Q: The target is Universal stress protein F, from Alphaproteobacteria.
Target sequence: MYKKILVPMALDHGISPHTLEIAKALSAEGAEIVALHVYEMPQGSVSAYLDKDVVAEGFRAARTLLREKVSGLEGVQAEIVKGHTARTVIDFATQNKFDCIVIGSHEPGVSDYFLGSTASRVVRHAPCAVHVHRGL
Starting binder, 92 residues: GLYLPPGMTLEEQIVAIKEDIKQVKIGIMWVKFAKKSKQKQAAKLIAEGASEEEIRTVTDAVEKAQNIIDALKKNLKELKEMLKEVKRKLAQ

Structure prediction before any mutation:
Amino acid sequence: MYKKILVPMALDHGISPHTLEIAKALSAEGAEIVALHVYEMPQGSVSAYLDKDVVAEGFRAARTLLREKVSGLEGVQAEIVKGHTARTVIDFATQNKFDCIVIGSHEPGVSDYFLGSTASRVVRHAPCAVHVHRGL
Amino acid sequence: GLYLPPGMTLEEQIVAIKEDIKQVKIGIMWVKFAKKSKQKQAAKLIAEGASEEEIRTVTDAVEKAQNIIDALKKNLKELKEMLKEVKRKLAQ
């Protein structure tokens, strides 16, 4: 089984209990599970409304929220990284030598395409095993 | 607001407007997170007996965040109306 598992997550939905069950089922004894949120800077017309201070507070708030969502989950560490979601997941998995990425299905509020285009790019370019969970 | 360069097809305009709507929704989510963080800071300062001026600095930041949220929601409404208009033209 895998020793270091990466679980990309959205902050508005978190990690579903089913995705976590899958990650733990795929884990070797003593494995690390890392929940990763990728903080994408919004672009376009929204930029006129966002200044440096709001952006910095947003990142800090996102990090705090991620830690809160993960704090009750045994054996799960939380990480947040700025960047493009699929590329950042792939790079983070490479640099930190993950041996599995688990991508779950979520009903997102503002990220309707998370599993579609992100999952496709991750499967094609990941440095390791990819488990794609399709479920309710 | 959103600038659409001259020469875009109606289909290209729809794609651009949809993408901008997505980005505005992401922006609203981040400002809501920032607002919630400042609200927690204000509650902590009150519980610790902080000065009125320290508390006011944080509550002013909450109000700023809310004003940004309101402006972004107005922008979102305008983008959605713009999308409906372009879709109507395409259907003709």
């Amino acid at each position: 089984m895998y020793k270091k598992i990466l679980v990309p997550m959205a902050l508005d939905h978190g990690i579903s209990p089913h995705t976590l069950e899958i990650a733990k089922a795929l884990s070797a004894e003593g494995a690390e599970i890392v929940a990763l949120h990728v903080y994408e800077m919004p672009q376009g017309s929204v930029s006129a409304y966002l200044d440096k201070d709001v952006v910095a507070e947003g990142f800090r708030a996102a990090r705090t929220l991620l830690r809160e969502k993960v704090s009750g989950l045994e054996g799960v560490q939380a990480e947040i990284v700025k960047g493009h979601t699929a590329r950042t997941v792939i790079d983070f998995a490479t640099q930190n030598k993950f041996d599995c990425i688990v991508i779950g299905s979520h009903e997102p509020g503002v990220s309707d395409y998370f599993l579609g285009s992100t999952a496709s790019r991750v499967v094609r370019h990941a440095p390791c095993a990819v488990h794609v969970h399709r479920g309710l | 607001g959103l600038y659409l360069p001259p020469g875009m097809t109606l289909e290209e305009q729809i794609v651009a407007i949809k993408e901008d709507i997505k980005q505005v929704k992401i922006g609203i989510m981040w400002v809501k997170f920032a607002k919630k963080s400042k609200q927690k800071q204000a509650a902590k300062l009150i519980a610790e007996g902080a000065s009125e001026e320290e508390i006011r600095t944080v509550t002013d930041a909450v109000e700023k965040a809310q004003n940004i949220i309101d402006a972004l929601k107005k922008n979102l409404k305008e983008l959605k109306e713009m999308l409906k208009e372009v879709k109507r033209k395409l259907a003709q």
Structures and outcomes here are all computed by a structure prediction model, not measured in a lab. In trial 1, the binder's first helix takes two edits, Q to E at position 23 and A to M at position 34. Would this variant bind the target less well than the starting design?

A: Yes, far less well, by prediction. In the starting design, Q23 packs against the target's P42 and Q43 and hydrogen-bonds to the backbone of Q43, while A34 rests on the target's E57. The variant has no reliable modelled placement, so its new contacts can't be read. E23 brings a negative charge where a neutral amide sat, a possible cause, but the two edits aren't separated. The starting design stays the best.

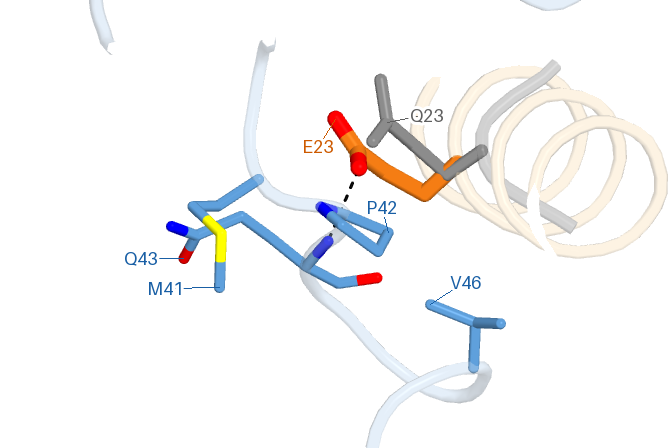
Q to E at position 23, with the target's M41, P42, Q43 and V46; the old side chain is gray, the new one orange and the target's residues blue. These views use one predicted model apiece and draw its polar contacts as dashes; some don't hold up in repeat predictions, and the text doesn't count them.

Q: Trial 2 goes back to the starting design and changes M to Y at position 29 and A to F at position 34, both in helix 1. Is this pair expected to increase the binder's affinity for the target?

A: No; a large decrease is expected. M29 packs on the target's D12 and V110, and A34 on its E57. Both replacements are bulky aromatics, which may not fit where smaller or more flexible side chains did. The model can't settle on a pose, so that stays a guess, and neither edit can be singled out. The starting design is kept.

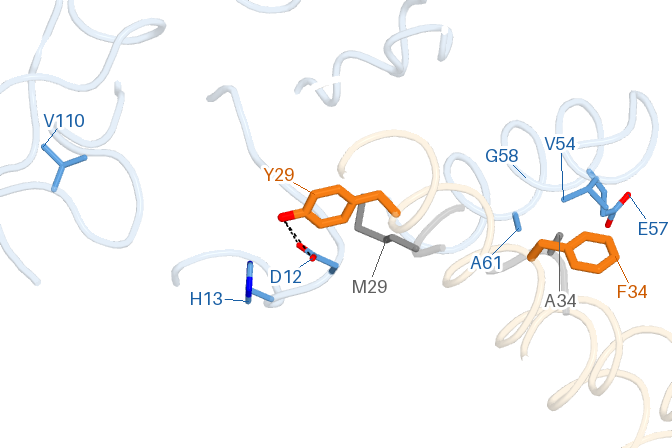
M to Y at position 29 and A to F at position 34, with the target's D12, H13, V54, E57, G58, A61 and V110.

Q: Trial 3 pairs A to M at position 34 with L to I at position 72, which lies in helix 2. Is that an upgrade?

A: No, more of a sidegrade, by prediction. M34 keeps the contact with the target's E57 and adds V54, as a longer greasy side chain plausibly would. I72 touches the same V46 and Y49 that L72 did. V24 gains packing on V46, but S37 loses its hydrogen bond to E57. The starting design remains the best so far.

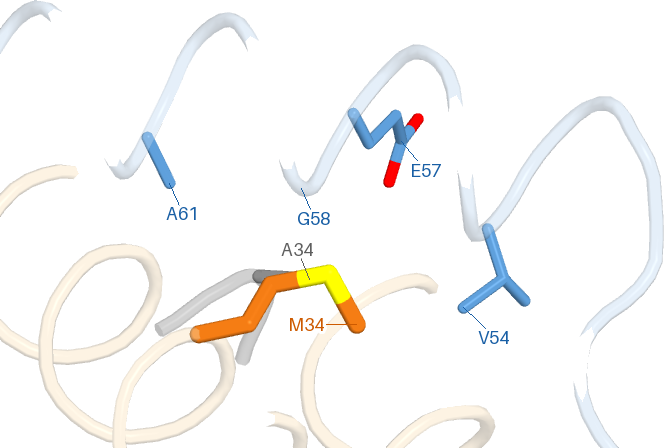
A to M at position 34, with the target's V54, E57, G58 and A61.

Q: In trial 4, V becomes E at position 24 in helix 1, and I becomes V at position 68 in helix 2. Does this weaken binding?

A: Yes, it does, and by a lot in the predictions. Both original side chains make only light contact: V24 with the target's S45 and V46, I68 with its Y49 and V54. The modelled variant has no trustworthy pose. E24 puts a charge beside greasy V46, which looks like the harsher change, though the pair was never split. Nothing is carried forward.

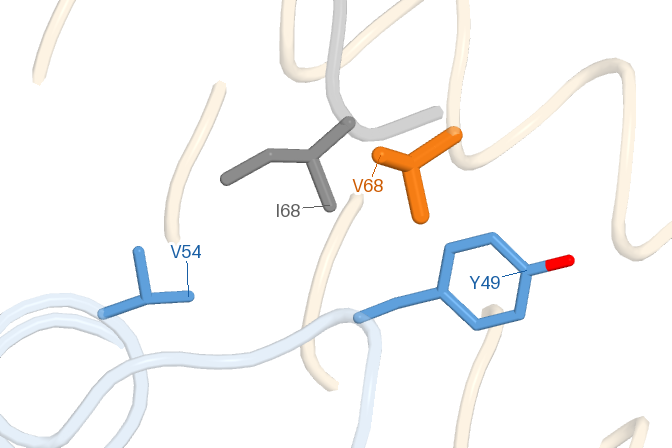
I to V at position 68, with the target's Y49 and V54.

Q: Trial 5 changes two helix 2 residues of the starting design, L to K at position 72 and N to H at position 75. What's the effect on binding to the target?

A: Negative, and strongly so, by prediction. L72 packs on the target's V46 and Y49; N75 hydrogen-bonds to S45 and packs on Y49. No dependable interface is modelled for the variant. Lysine's charge is probably a poor substitute for leucine against V46, but the effect of H75 is mixed in. The starting design stands.

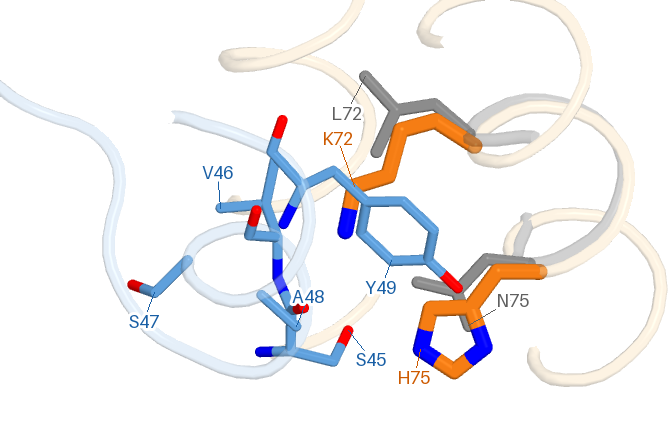
L to K at position 72 and N to H at position 75, laid onto the earlier design's pose, with the target's S45, V46, S47, A48 and Y49.

Q: Trial 6 is a single edit in helix 2, I to S at position 68. Would the variant bind the target less well than the best design so far?

A: Yes, less well, the model predicts. I68 only grazes the target's Y49 and V54, yet replacing it costs the design its settled pose. Serine is smaller, so it probably has less to offer those two residues. The starting design is still the one to build on.

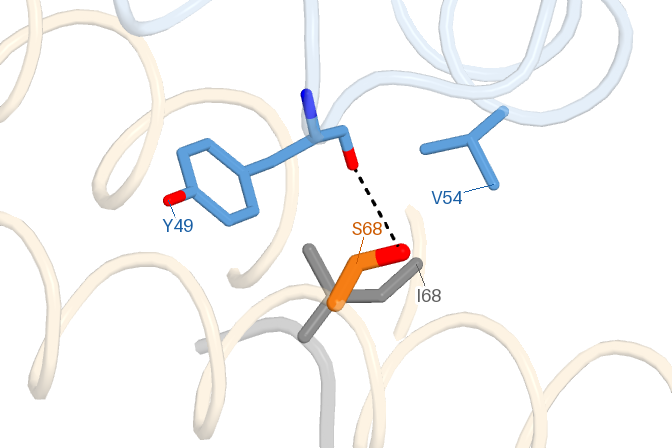
I to S at position 68, with the target's Y49 and V54.

Q: Trial 7 puts F in place of K at position 64, also in helix 2. Is this expected to increase the binder's affinity for the target?

A: No; a large decrease is expected. K64 forms a salt bridge with the target's D51. Phenylalanine has no charge and can't replace that pairing, which may be why the predicted complex loses its definition. The edit is dropped.

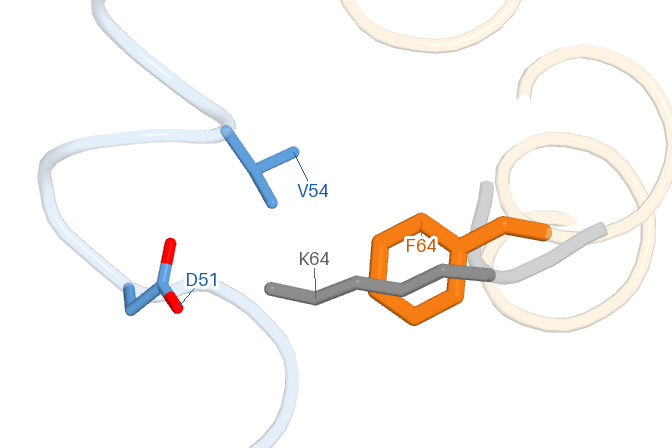
K to F at position 64, with the target's D51 and V54.

Q: Trial 8 changes W to T at position 30 and S to K at position 37, both in helix 1. Is it an upgrade?

A: No, a downgrade, by prediction. W30 covers much of the target's surface, packing on L11, H37, Y39, P42 and A62, and S37 hydrogen-bonds to E57. Threonine is far smaller and can't cover that area, a likely loss. K37 could in principle suit E57's negative charge, but the pose is too uncertain to show it. The starting design holds.

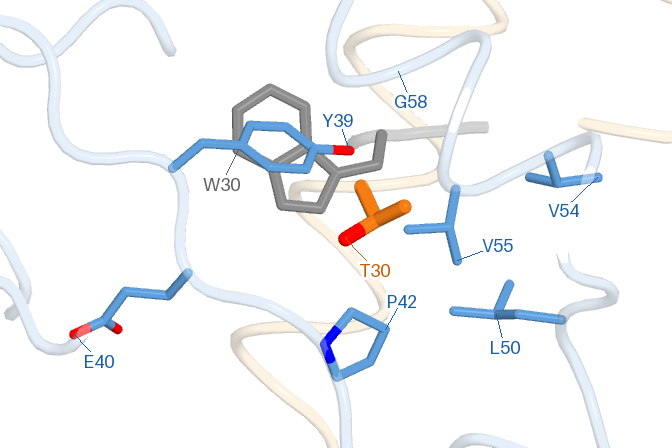
W to T at position 30, with the target's Y39, E40, P42, L50, V54, V55 and G58.

Q: Trial 9 combines A to M at position 34 with N to H at position 75. Does that weaken binding?

A: No, binding looks unaffected in the predictions. M34 again reaches the target's V54 as well as E57. H75 keeps the hydrogen bond to S45 and packs on both S45 and Y49. V24 gains V46, while S37 loses its bond to E57. Since H75 is tolerated here, K72 looks the likelier culprit in trial 5. The best design doesn't change.

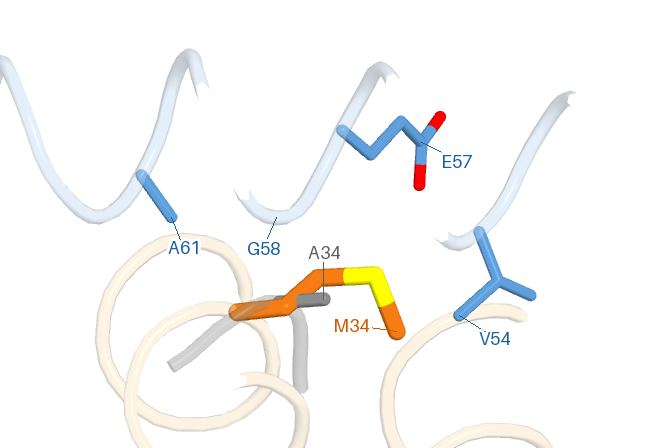
A to M at position 34, with the target's V54, E57, G58 and A61.

Q: Trial 10 returns to position 30 in the starting design, this time with W to N alone. What's the effect on binding to the target?

A: Positive, by prediction. N30 gives up the tryptophan's contacts with L11, H37, P42 and A62, but stays packed on the target's Y39, hydrogen-bonds to it, and also bonds to the backbone of E40. The binder shifts: Q23 reaches V46 and I26 reaches E40 and M41, while D20 loses its contacts with S45. A small polar amide probably suits this polar spot better than a large ring. W30N is carried forward.

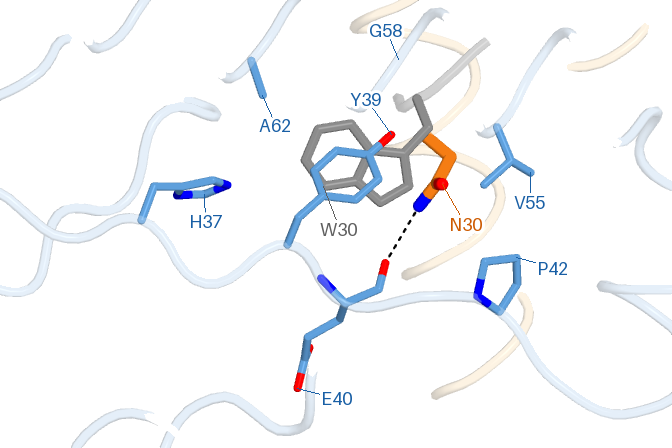
W to N at position 30, with the target's H37, Y39, E40, P42, V55, G58 and A62.

Q: So the best design so far now has N30. Trial 11 adds Q to N at position 23. Would the variant bind the target less well?

A: No, about as well, the model predicts. N23 has the same kind of side chain, one carbon shorter, and keeps the hydrogen bond to the backbone of the target's Q43. It packs on P42 rather than V46. D20 regains S45, but N30 loses its hydrogen bond to Y39, I26 leaves M41 and V31 leaves L50. The gains and losses seem to offset each other. The edit isn't kept.

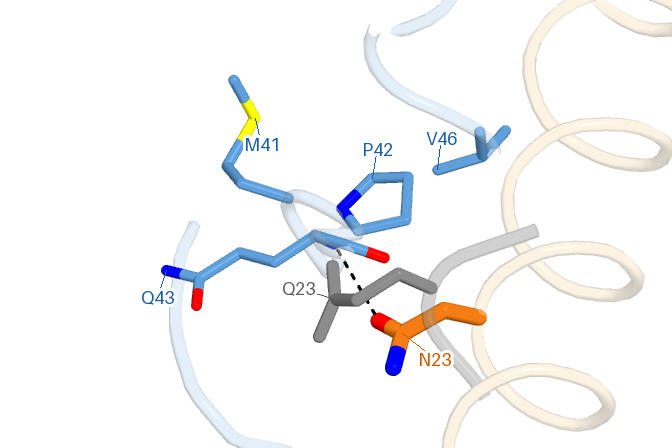
Q to N at position 23, with the target's M41, P42, Q43 and V46.

Q: Trial 12 changes K to I at position 38, in helix 1. Is it expected to increase the binder's affinity for the target?

A: No; a decrease is expected. K38 packs on the target's E57 and forms a salt bridge with it. I38 has no charge to offer and no lasting contact with the target, so the lost pairing is the likely reason. K38 stays.

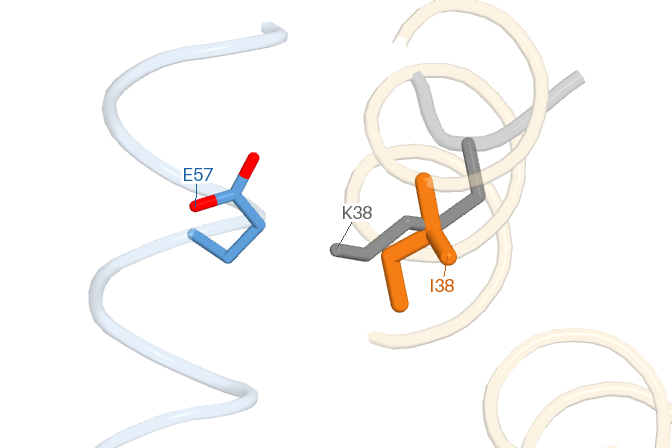
K to I at position 38, with the target's E57.

Q: Trial 13 makes N to D at position 30 and S to H at position 37. Is this an upgrade?

A: No, a large downgrade, by prediction. D30 still packs on and hydrogen-bonds to the target's Y39, but loses the bond to the backbone of E40. H37 keeps its bond to E57 and adds packing on A61. A negative charge near E40 may be unwelcome, though H37 came along too. N30 and S37 both stay.

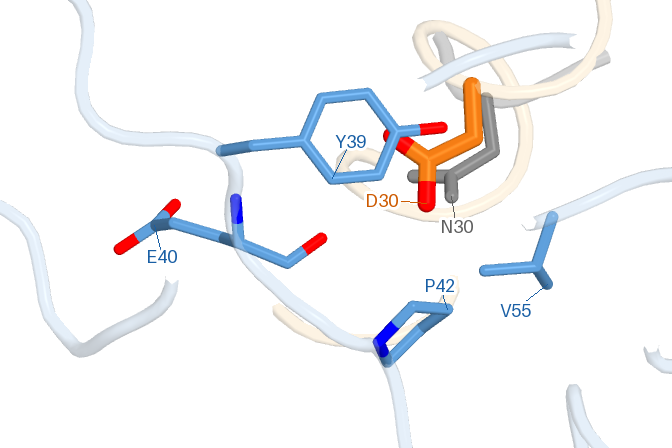
N to D at position 30, with the target's Y39, E40, P42 and V55.

Q: Trial 14 tries K to E at position 38. Does it weaken binding?

A: Yes, it does, the predictions say. The salt bridge with the target's E57 is replaced by two negative charges close together, which should repel. A71 gains packing on Y49, and I26 loses M41. With I38 also predicted to be worse, lysine looks well suited here, and it is kept.

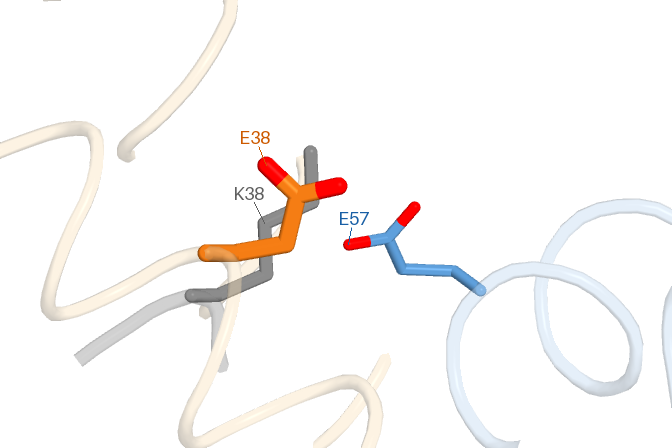
K to E at position 38, with the target's E57.

Q: Trial 15 changes M to N at position 29 in helix 1 and I to R at position 68 in helix 2. What's the effect on binding to the target?

A: Positive, by prediction. N29 gives up packing on the target's D12 and only brushes Y39. R68 does more than I68 did: it packs on Y49 and forms a salt bridge with D51. That opposite-charge pairing is a plausible source of the gain, although the edits weren't tested apart. Both go forward.

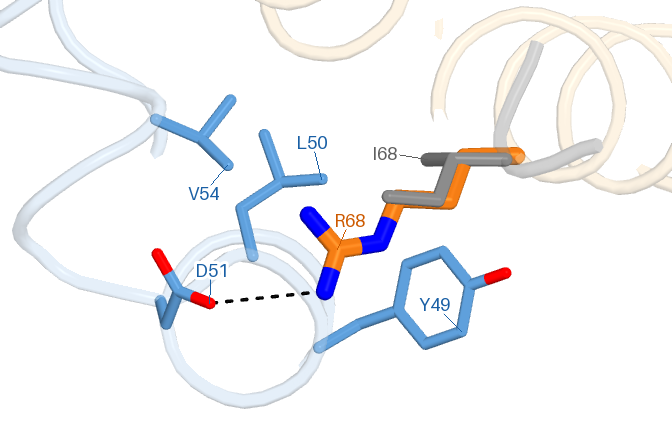
I to R at position 68, with the target's Y49, L50, D51 and V54.

Q: The best design so far now has N29, N30 and R68. Trial 16 changes I to V at position 26 and N to I at position 30. Would this variant bind the target less well?

A: No, about as well, by prediction. The smaller V26 keeps the target's E40 but loses M41 and P42. I30 trades its hydrogen bonds for packing on Y39, P42, L50, V54 and V55. R68 and L72 both lose Y49. Greasy contact may be making up for the lost polar bonds. Neither edit is adopted.

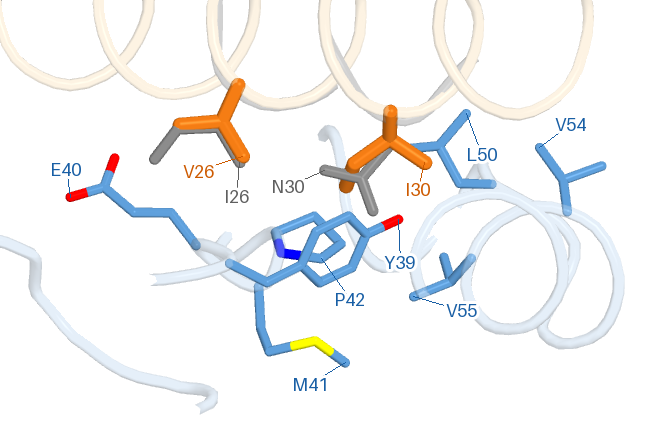
I to V at position 26 and N to I at position 30, with the target's Y39, E40, M41, P42, L50, V54 and V55.

Q: Trial 17 brings back Q to N at position 23, now with A to I at position 34. Is the pair expected to increase the binder's affinity for the target?

A: Yes, an increase is expected. N23 keeps its bond to the backbone of the target's Q43, though not the packing on V46, which V24 takes up. I34 packs on V54, E57 and G58, one residue more than A34. D20 regains a hydrogen bond to S45, while S37 loses its bond to E57. The larger greasy side chain at 34 may help, but the pair is untested in separate halves. Both edits are kept.

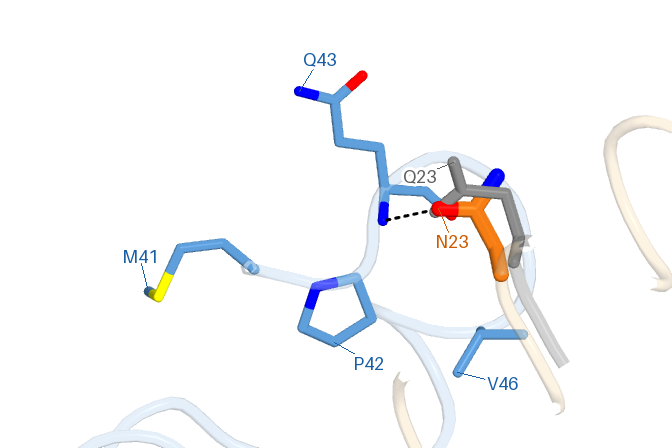
Q to N at position 23, with the target's M41, P42, Q43 and V46.

Q: With N23 and I34 in place, trial 18 changes V to Y at position 24 and N to Q at position 30. Is that an upgrade?

A: No, more of a sidegrade, by prediction. Y24 hydrogen-bonds to the target's S45 and packs on S45, V46 and Y49. Q30 keeps both of N30's hydrogen bonds and adds P42. I26 loses M41 and L72 loses L50. The list of contacts grows overall, so it doesn't explain why no gain is predicted. V24 and N30 remain.

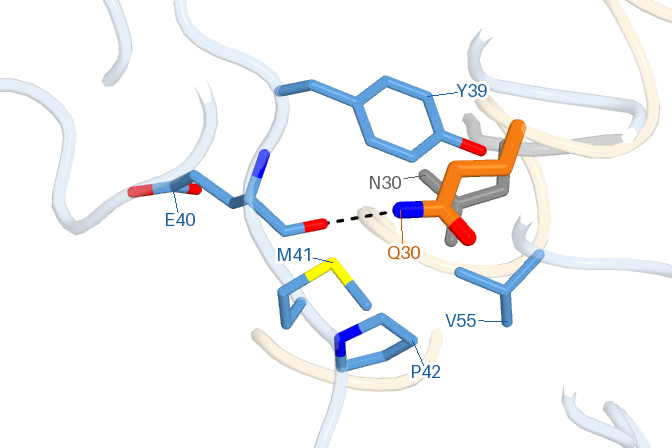
N to Q at position 30, with the target's Y39, E40, M41, P42 and V55.

Q: Trial 19 pairs V to Y at position 24 with G to V at position 27, in helix 1. Does it weaken binding?

A: Yes, it does, by prediction. Y24 touches only the target's V46 this time. V27 packs on P42, V46 and L50, where G27 had little contact, but I26 loses M41, R68 loses V54 and L72 loses L50. The added bulk at 27 may disturb its neighbours; Y24 was tolerated in trial 18, though with a different partner. The edits are left out.

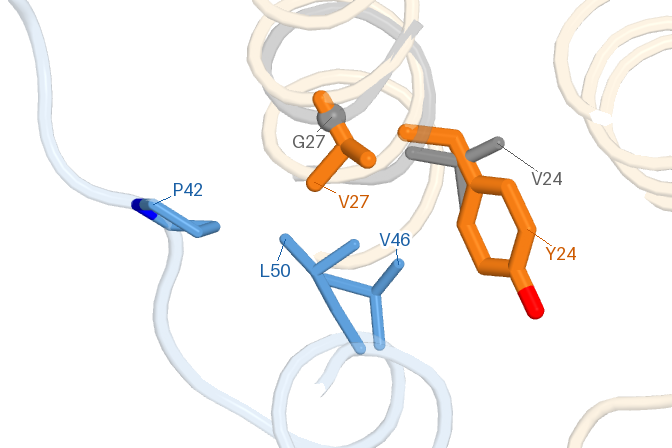
V to Y at position 24 and G to V at position 27, with the target's P42, V46 and L50.

Q: Which design is the overall best, then?

A: The one from trial 17, predicted to bind far better than the start. It carries N23, N29, N30, I34 and R68.
Final binder: GLYLPPGMTLEEQIVAIKEDIKNVKIGINNVKFIKKSKQKQAAKLIAEGASEEEIRTVTDAVEKAQNRIDALKKNLKELKEMLKEVKRKLAQ

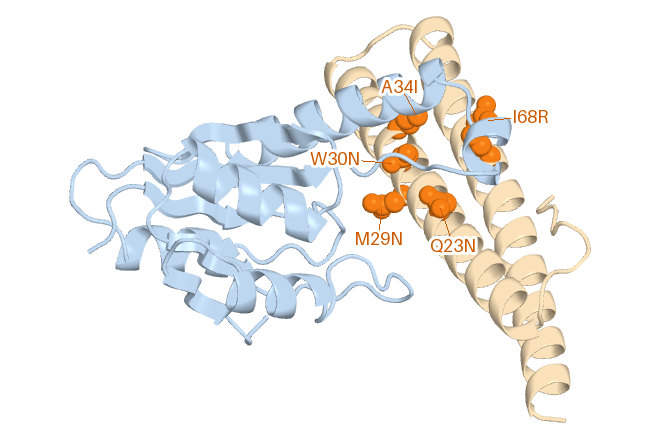
The whole final complex, with the target pale blue, the binder pale orange and the side chains that differ from the start as orange spheres.

Q: What does this target want from a binder?

A: The predictions favor a first helix that does most of the work. At 30, a small neutral amide suits the target's Y39 and E40; glutamine and isoleucine held level in pairs, while aspartate came with a large loss. At 23, keep an amide that bonds to the backbone of Q43. At 34, medium greasy side chains are tolerated or better, facing V54 and E57; phenylalanine appeared only in a failing pair. F33, never varied, packs on L11, H37, Y39, A62 and L65.

Charge matters too. Keep lysine at 38, near E57, since both replacements were predicted to be worse. K40, also unvaried, pairs with E68. In helix 2, arginine at 68 looks favorable, though it was tested only alongside N29. Its salt bridge with D51 is absent from the final model, where it packs on L50 and V54. Leucine or isoleucine suits 72, and lysine there is a risk.

Avoid negative charge near E57 and probably near E40, and be wary of bulk at 27. Phenylalanine at 64 was predicted to be much worse in the starting design. Where edits were made in pairs, these lessons remain tentative.